Sequence changes in a 64-residue minibinder against the biofilm regulator BssR

A phenylalanine on a target helix sits at the heart of this site, an aromatic ring with oily neighbors on one side and arginines on the other. The target is the biofilm regulator BssR from Enterobacteriaceae, and the binder is a small helical protein whose third helix supplies most of the contacts. All structures and binding outcomes described here are computed by a structure prediction model, not measured, so whether any of these designs really binds is unknown.

Target sequence: MPGRHKQDLVQKMIAAQSELQRYLILHKAKGYMADSDSAQLREILFGLCSTLREQFPLFRSILTQEEVMAFQEGTGALTTAALCLMGGKHDCPRFVAVDTAKLEQNLKIVQRATGYLTRNHTVQDA
Starting binder sequence: SSEEVMERLIAKLEKLAGDKVPPEKLEEFKEHVREAFAGIGDNPKRAEQVYILLLNQFIIWYAF

Backbone model:
Amino acid sequence: MPGRHKQDLVQKMIAAQSELQRYLILHKAKGYMADSDSAQLREILFGLCSTLREQFPLFRSILTQEEVMAFQEGTGALTTAALCLMGGKHDCPRFVAVDTAKLEQNLKIVQRATGYLTRNHTVQDA
Amino acid sequence: SSEEVMERLIAKLEKLAGDKVPPEKLEEFKEHVREAFAGIGDNPKRAEQVYILLLNQFIIWYAF
């Protein structure tokens, strides 16, 4: 069911986008984040990237070139976000210094990708 | 070691790329790999995670 895999994956990308956005909103409000909050987001992003690698080949053939690019750019940005959350050299046990500008930059890339993947697709599975 | 994990990833990418990936794109991705491993230090658990993330990204971008 190639179309179902595509739809499931887009929804998972949107969920990861929302978690990254929530993380950044909280960081802006507090000025810091606990290491556990960063670890939670990192695990979410890692799991999604693994799922994308497993499932993307199953439906790539039904995608337009532009949809392929959106998935590729979105997953690249989610990977970059996960890598930002792995910088352990300067981590503090109670909070971690995170390059939030880089996370915001990649959130915008993900938002553009998921926006493209959903904007023309209100009932297109039929 | 983290350096050994990184070297294994680079070798794997070269094998996967074969003739399918433009050389300049492969070299660009190898530099991305080196930067990611430099950022985590010598941490075996994180090195394994970085390996998997970057291999998955490469497969999504270039293996098709």
């Amino acid at each position: 069911m190639p179309g179902r895999h595509k739809q499931d994956l887009v929804q998972k990308m949107i969920a990861a986008q929302s978690e990254l956005q929530r993380y950044l909103i909280l960081h802006k409000a507090k000025g810091y984040m606990a290491d556990s909050d960063s670890a939670q987001l990192r695990e979410i992003l890692f799991g999604l990237c693994s799922t994308l690698r497993e499932q993307f080949p199953l439906f790539r053939s039904i995608l337009t070139q532009e949809e392929v690019m959106a998935f590729q750019e979105g997953t690249g940005a989610l990977t970059t976000a996960a890598l930002c959350l792995m910088g352990g050299k300067h981590d503090c046990p109670r909070f971690v210094a995170v390059d939030t500008a880089k996370l915001e930059q990649n959130l915008k890339i993900v938002q553009r990708a998921t926006g493209y993947l959903t904007r023309n697709h209100t009932v297109q599975d039929a | 070691s983290s350096e050994e994990v990184m070297e294994r990833l680079i070798a794997k990418l070269e094998k996967l790329a074969g003739d399918k990936v433009p050389p300049e794109k492969l070299e660009e991705f190898k530099e991305h790999v080196r930067e990611a491993f430099a950022g985590i230090g010598d941490n075996p658990k994180r090195a394994e995670q970085v390996y998997i993330l970057l291999l998955n990204q490469f497969i999504i971008w270039y293996a098709f």

The central ring is the target's Phe46. Around it lie Cys49, Ala82, Leu83 and Met86, with Arg42 and Arg53 nearby and a glycine-rich loop at Gly87 and Gly88. Each round applies one or more swaps to the current lead, which is replaced only when a round outperforms it. The starting design is the first lead.

Round 1. Leu53 to Phe, in the middle of the binder's helix 3, is disfavored by the calculation, and the starting design stays the current lead. Leu53 packs against the target's Phe46, Cys49, Ala82 and Met86. The modelled Phe53 keeps all four and adds Leu45 and Thr79, while the binder's Arg46 gains a salt bridge with the target's Asp35. More contact does not mean a better prediction here; perhaps the ring is simply too bulky for this spot.

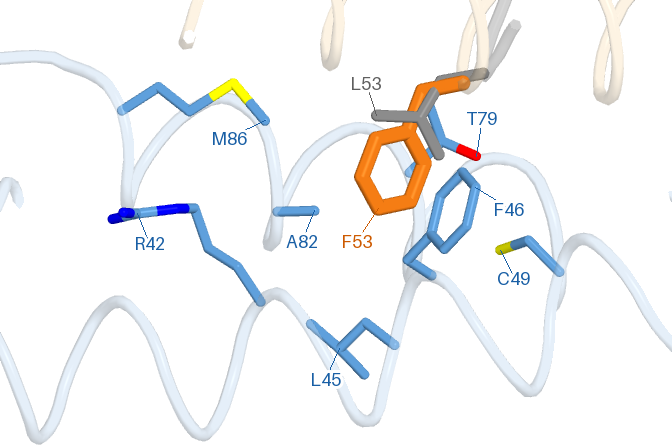
Close-up of Leu53 to Phe, with the old side chain in gray, the new one in orange and target residues including Phe46, Cys49, Ala82 and Met86 in blue. Here and below, any dashes link polar atoms that lie close in one sampled model; the text counts only contacts that most of the models share.

Round 2. Four swaps arrive together: Ile40 to Trp and Gly41 to Ala in the loop before helix 3, and Gln49 to Val and Gln57 to His within that helix. The set underperforms the current lead in silico by a wide margin, and the lead is unchanged. Before the swaps, Ile40 packs on the target's Met86, Gly41 grazes Lys89, Gln49 lies against Phe46 and Met86, and Gln57 touches Thr79. Afterwards the model cannot place the binder with confidence, so there are no new contacts to interpret and no way to tell which swap does the harm.

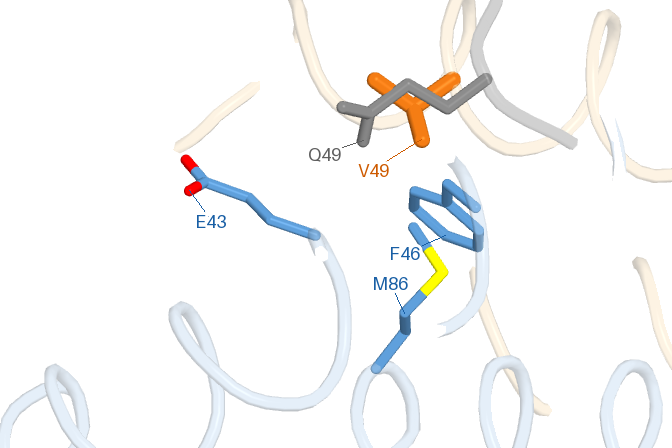
Close-up of Gln49 to Val, with the target's Glu43, Phe46 and Met86 drawn.

Round 3. Leu53 to Ile returns to the center of helix 3 and is strongly disfavored by the calculation; the lead stands. Leucine's contacts with the target's Phe46, Cys49, Ala82 and Met86 can no longer be read, because the predicted placement is unreliable. The two side chains are equally oily and equal in size, so the difference presumably lies in their shape.

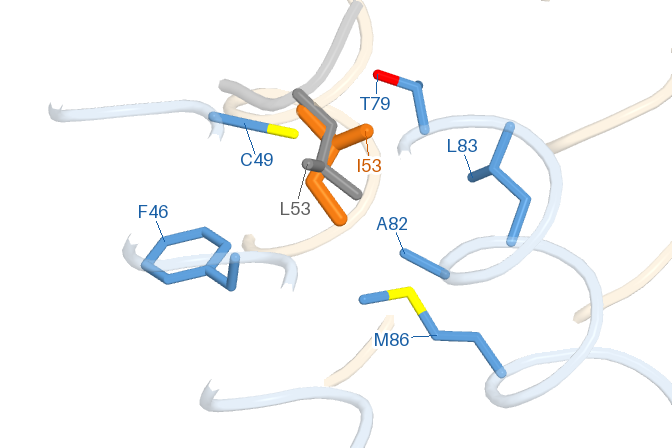
Close-up of Leu53 to Ile, with target residues including Phe46, Cys49, Ala82 and Met86 drawn.

Round 4. Ala38 to Leu, near the end of helix 2, neither outperforms nor underperforms in silico, and the lead is kept. Ala38 makes only marginal contact with the target's Lys89, and the larger Leu38 finds no lasting contact at all. The position probably lies too far out for added oily surface to matter.

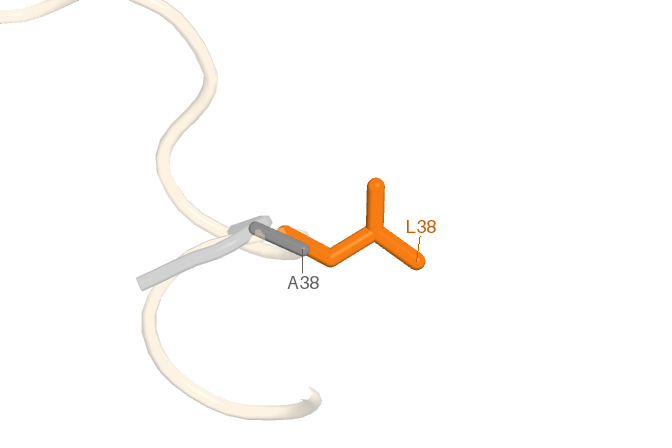
Close-up of Ala38 to Leu, where no target residue is close enough to be drawn.

Round 5. Ile52 to Glu, on helix 3, is disfavored by the calculation, so the lead does not change. Both side chains rest against the target's Phe46. The contact survives but its character changes, and a likely reason for the poorer prediction is that a charged group suits an aromatic ring less well than an oily one.

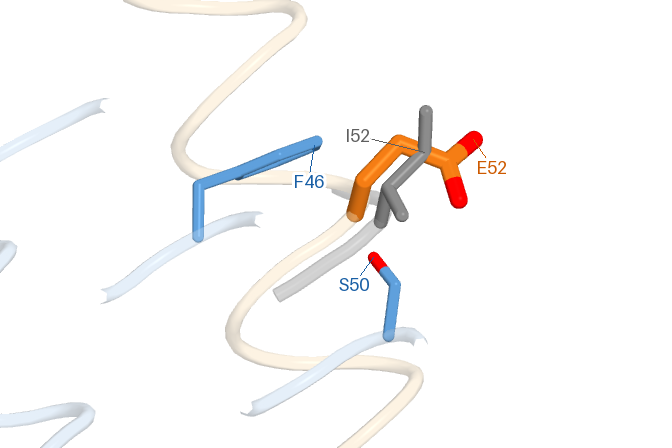
Close-up of Ile52 to Glu, with the target's Phe46 and Ser50 drawn.

Round 6. Ile60 to Ala, toward the end of helix 3, underperforms in silico, and the lead remains. Ile60 packs on the target's Leu52, Arg53, Phe56, Gln72 and Thr75, and its backbone hydrogen-bonds to Gln72. Ala60 keeps only a faint touch on Gln72. Elsewhere the binder's Leu54 gains Leu83, but Ala36 loses Leu83, Leu53 loses Cys49, and the Trp61 side chain loses its hydrogen bond to the backbone of Gln72. Alanine is probably too small to fill this pocket.

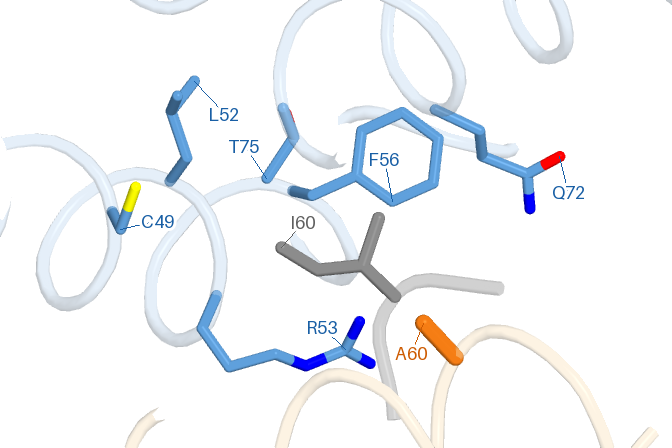
Close-up of Ile60 to Ala, with target residues including Leu52, Arg53, Phe56, Gln72 and Thr75 drawn.

Round 7. Ile40 to Val, Ile52 to Met, Asn56 to Tyr and Phe64 to Leu are made at once, and the calculation strongly disfavors the result; the lead holds. The originals cover a broad stretch of the target: Ile40 on Met86, Ile52 on Phe46, Asn56 packed on and hydrogen-bonded to Arg53, and the C-terminal Phe64 on Phe56 and Pro57. None of the replacements can be placed reliably, and this round alone does not separate their effects.

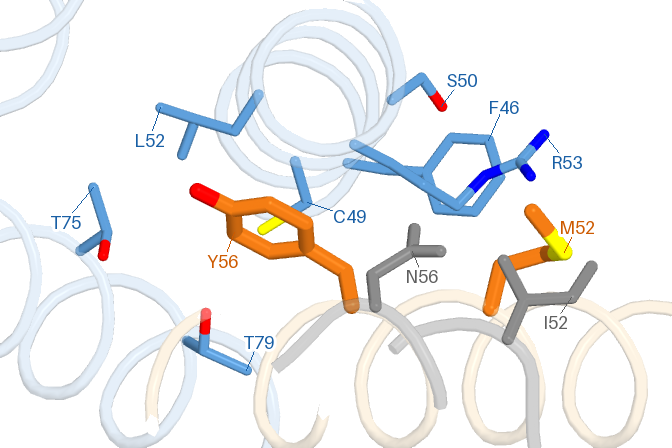
Close-up of Asn56 to Tyr and Ile52 to Met, with target residues including Phe46, Cys49 and Arg53 drawn.

Round 8. Asn56 to Tyr is now tested by itself on helix 3. It too falls far short of the lead in silico, and the lead is retained. Asn56 both packs on and hydrogen-bonds to the target's Arg53, and with Tyr56 the model loses its confident placement. This one swap is therefore enough for a large predicted loss, perhaps because tyrosine is much larger than asparagine.

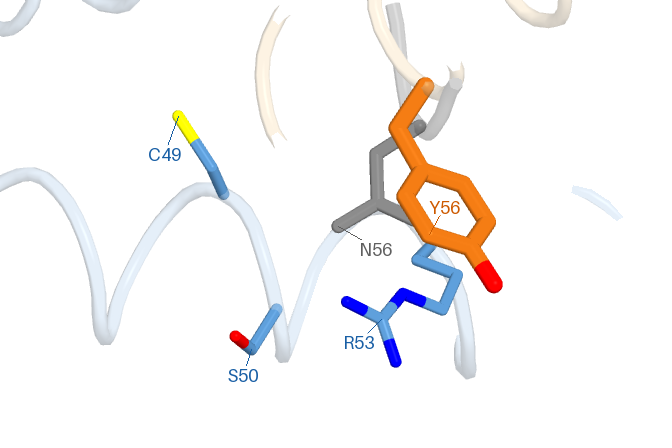
Close-up of Asn56 to Tyr, with the target's Cys49, Ser50 and Arg53 drawn.

Round 9. Val50 to Ala, on helix 3, is favored by the calculation and becomes the current lead. Val50 packs on the target's Leu83, whereas Ala50 only skims Leu83 and Met86. Its neighbors gain: Leu54 now packs on Leu83, Gln57 reaches Gly76, and Arg46 forms a salt bridge with Asp35. The smaller side chain may leave room for these residues to settle against the target.

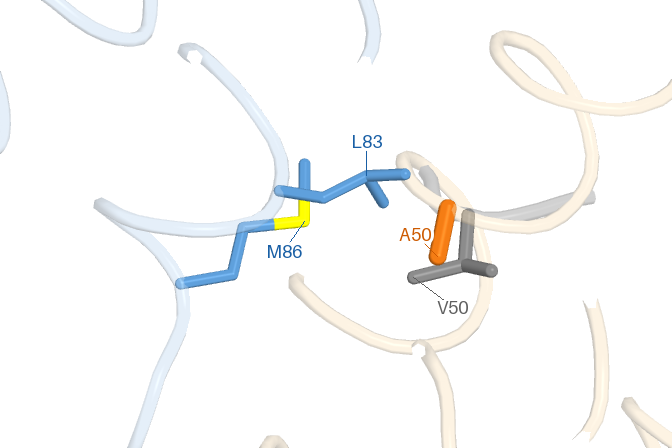
Close-up of Val50 to Ala, with the target's Leu83 and Met86 drawn.

Round 10. Ile52 to Leu is disfavored by the calculation, leaving the Ala50 design in the lead. Isoleucine and leucine both pack on the target's Phe46, and no other contact is seen to change. The listed contacts do not explain the drop.

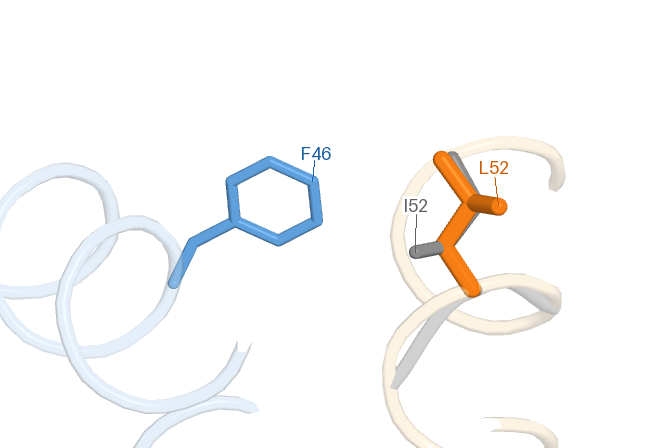
Close-up of Ile52 to Leu, with the target's Phe46 drawn.

Round 11. Arg46 to Phe, near the start of helix 3, outperforms the lead in silico and takes its place. Arg46 has a salt bridge with the target's Asp35, hydrogen bonds to the backbone of Met86 and Gly87, and packing on Met86, but it also sits close to the positively charged Arg42. The binder's new Phe46 gives up the polar links and packs on Arg42 and Met86. Relief from the like charge is a plausible reason for the gain.

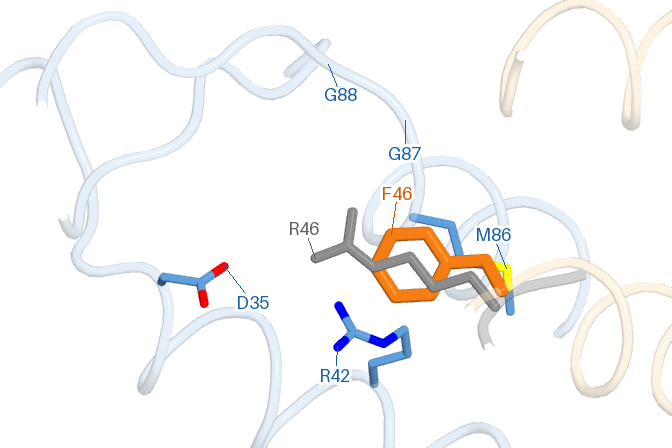
Close-up of Arg46 to Phe, with target residues including Asp35, Arg42, Met86 and Gly87 drawn.

Round 12. Ile59 to Gln, late in helix 3, comes out level with the lead in the calculation and is not carried forward. Ile59 packs on the target's Arg53; Gln59 does the same and adds a hydrogen bond to it. The polar link probably makes up for the oily surface given away, without improving on it.

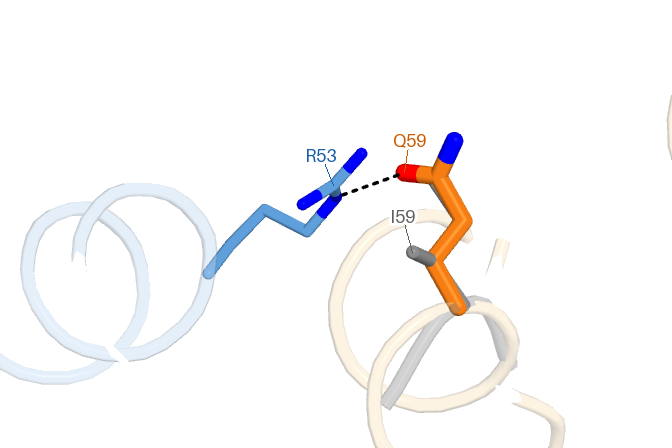
Close-up of Ile59 to Gln, with the target's Arg53 drawn.

Round 13. Phe46 to Leu, on the binder, performs on a par with the lead in silico, so the lead keeps its phenylalanine. Both side chains pack on the target's Arg42 and Met86. With Leu46, Gln49 gains a hydrogen bond to Arg42, Ala50 packs on Met86 and Leu53 reaches Thr79, while Ile60 loses Thr75. An uncharged, oily side chain seems to be sufficient here, aromatic or not.

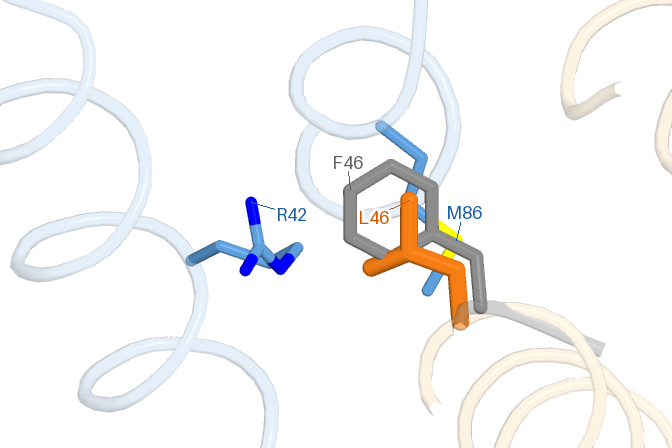
Close-up of the binder's Phe46 to Leu, with the target's Arg42 and Met86 drawn.

Round 14. Ile40 to Glu, in the loop before helix 3, is strongly disfavored by the calculation, and the lead stays put. Ile40 packs on the target's Met86, but Glu40 sits on Gly87 instead. Leu53 picks up Met86, yet the binder's Phe46 loses Arg42, and Ile60 loses both its packing on Gln72 and its backbone hydrogen bond there. A negative charge is probably a poor replacement for an oily side chain beside Met86.

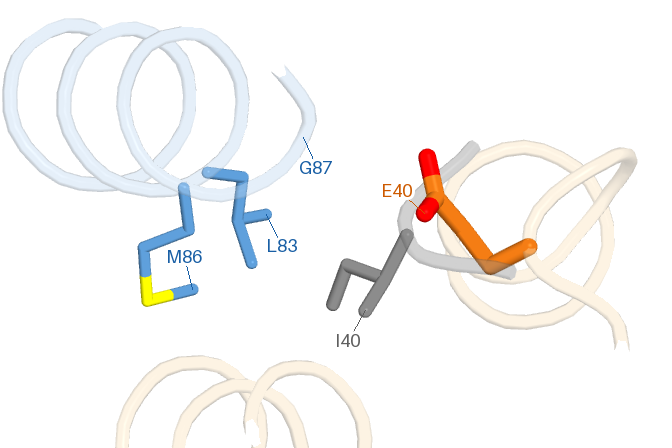
Close-up of Ile40 to Glu, with the target's Leu83, Met86 and Gly87 drawn.

Round 15. Ile40 to Phe, Phe46 to Tyr, Leu53 to Met and Ile59 to Val are combined, and the set underperforms in silico by a large margin; the lead is unaffected. Most contacts persist: residue 40 on the target's Met86, residue 46 on Arg42 and Met86, and residue 59 on Arg53. Met53 keeps Phe46, Cys49 and Ala82 but exchanges Leu83 for Thr79. These contacts do not account for so large a drop, and no single swap can be blamed.

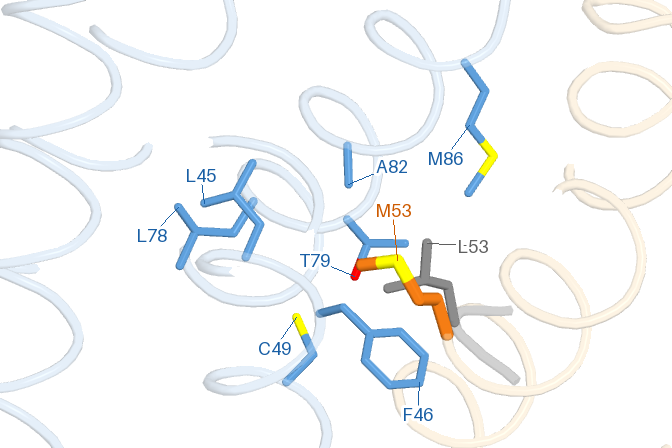
Close-up of Leu53 to Met, with target residues including Phe46, Cys49, Thr79 and Ala82 drawn.

Round 16. Phe46 to Lys, on the binder, is disfavored by the calculation, and phenylalanine stays in the lead. Lys46 still packs on the target's Arg42 and Met86 and adds hydrogen bonds to the backbone of Met86 and Gly87. Gln49 also bonds to Arg42, Ala50 gains Met86 and Leu53 gains Thr79, but Ile60 loses Leu52 and Phe56. The positive charge set beside Arg42 likely outweighs the new bonds.

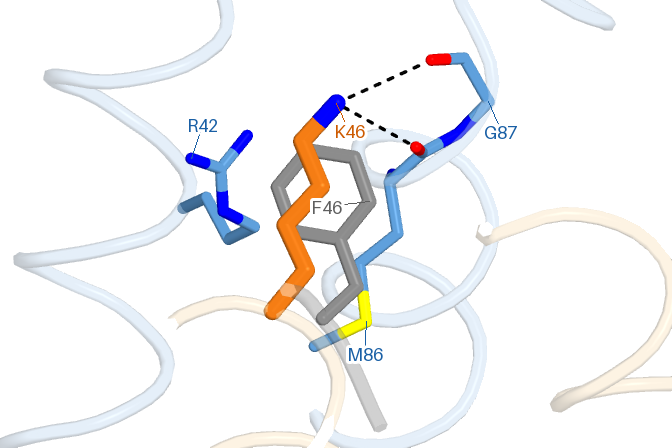
Close-up of the binder's Phe46 to Lys, with the target's Arg42, Met86 and Gly87 drawn.

Round 17. Leu54 to Glu, on helix 3, makes no real difference in silico, and the lead is kept. Leu54 packs on the target's Leu83, which Glu54 scarcely reaches. Meanwhile Lys45 forms a salt bridge with Glu43, and Gln57 hydrogen-bonds to Thr75. These polar links may offset the lost oily contact.

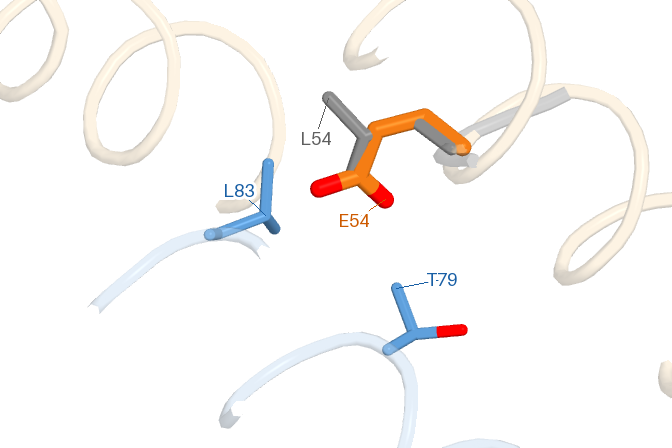
Close-up of Leu54 to Glu, with the target's Thr79 and Leu83 drawn.

Round 18. Ile40 to Asn, Phe46 to Glu, Ile59 to Asp and Trp61 to Thr go in together. The combination is favored by the calculation and becomes the current lead. Asn40 has only light contact with the target's Met86 and Gly88. Glu46 still packs on Arg42 and Met86, and adds a salt bridge to Arg42 and a hydrogen bond to the backbone of Gly87. Asp59 pairs with Arg53 in the same way, by packing and a salt bridge. Thr61 loses tryptophan's packing and side-chain bond at Gln72, but its backbone hydrogen-bonds there. Gln49 also bonds to Arg42, Ala50 packs on Met86 and Phe64 reaches Arg53. Opposite charges facing two arginines offer a reasonable explanation, though the four swaps are not separated.

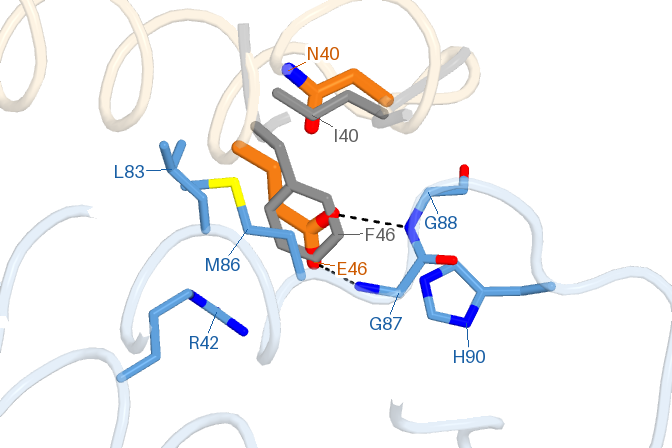
Close-up of the binder's Phe46 to Glu and Ile40 to Asn, with target residues including Arg42, Met86, Gly87 and Gly88 drawn.

The design from round 18 is the overall best, and is predicted to be far better than the starting design. It carries Asn40, Glu46, Ala50, Asp59 and Thr61.

Final binder sequence: SSEEVMERLIAKLEKLAGDKVPPEKLEEFKEHVREAFAGNGDNPKEAEQAYILLLNQFDITYAF

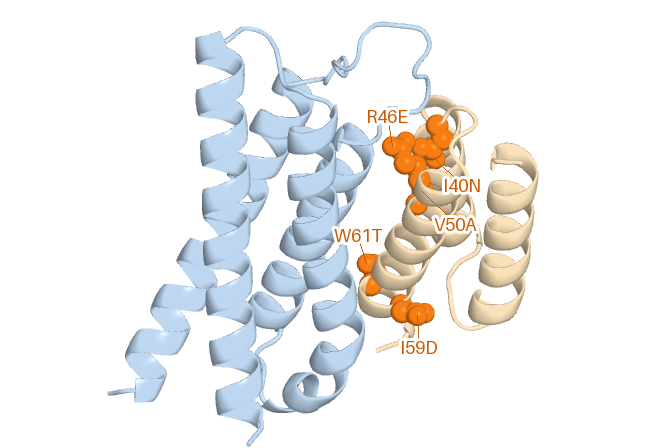
The whole final complex, with the target in pale blue, the binder in pale orange and the side chains that differ from the start as orange spheres.

What this target wants from a binder, as far as the predictions show, is an oily helix face with well-matched polar edges. At the core, they favor Leu53 against the target's Phe46, Cys49, Thr79, Ala82 and Leu83: phenylalanine and isoleucine both do worse, and methionine appears only in a disfavored group. Ile52, on Phe46, is preferred to glutamate and leucine, and Ile60 needs its bulk to fill the space between Leu52, Phe56 and Thr75. Position 50 favors a small alanine over valine. Asn56, beside Arg53, should not become tyrosine.

At the edges, charge matters most. Position 46 faces Arg42, where lysine and arginine both rank below phenylalanine, and leucine equals it. Glutamate there, and aspartate at position 59 facing Arg53, look promising, but they were favored only as part of a group. So were Asn40 and Thr61, whose own effects remain unknown; glutamate at position 40 is best avoided. Positions 38 and 54 tolerate change with little predicted effect. The predictions therefore favor keeping the oily core intact, placing no positive charge near Arg42, and trying acidic side chains opposite the arginines.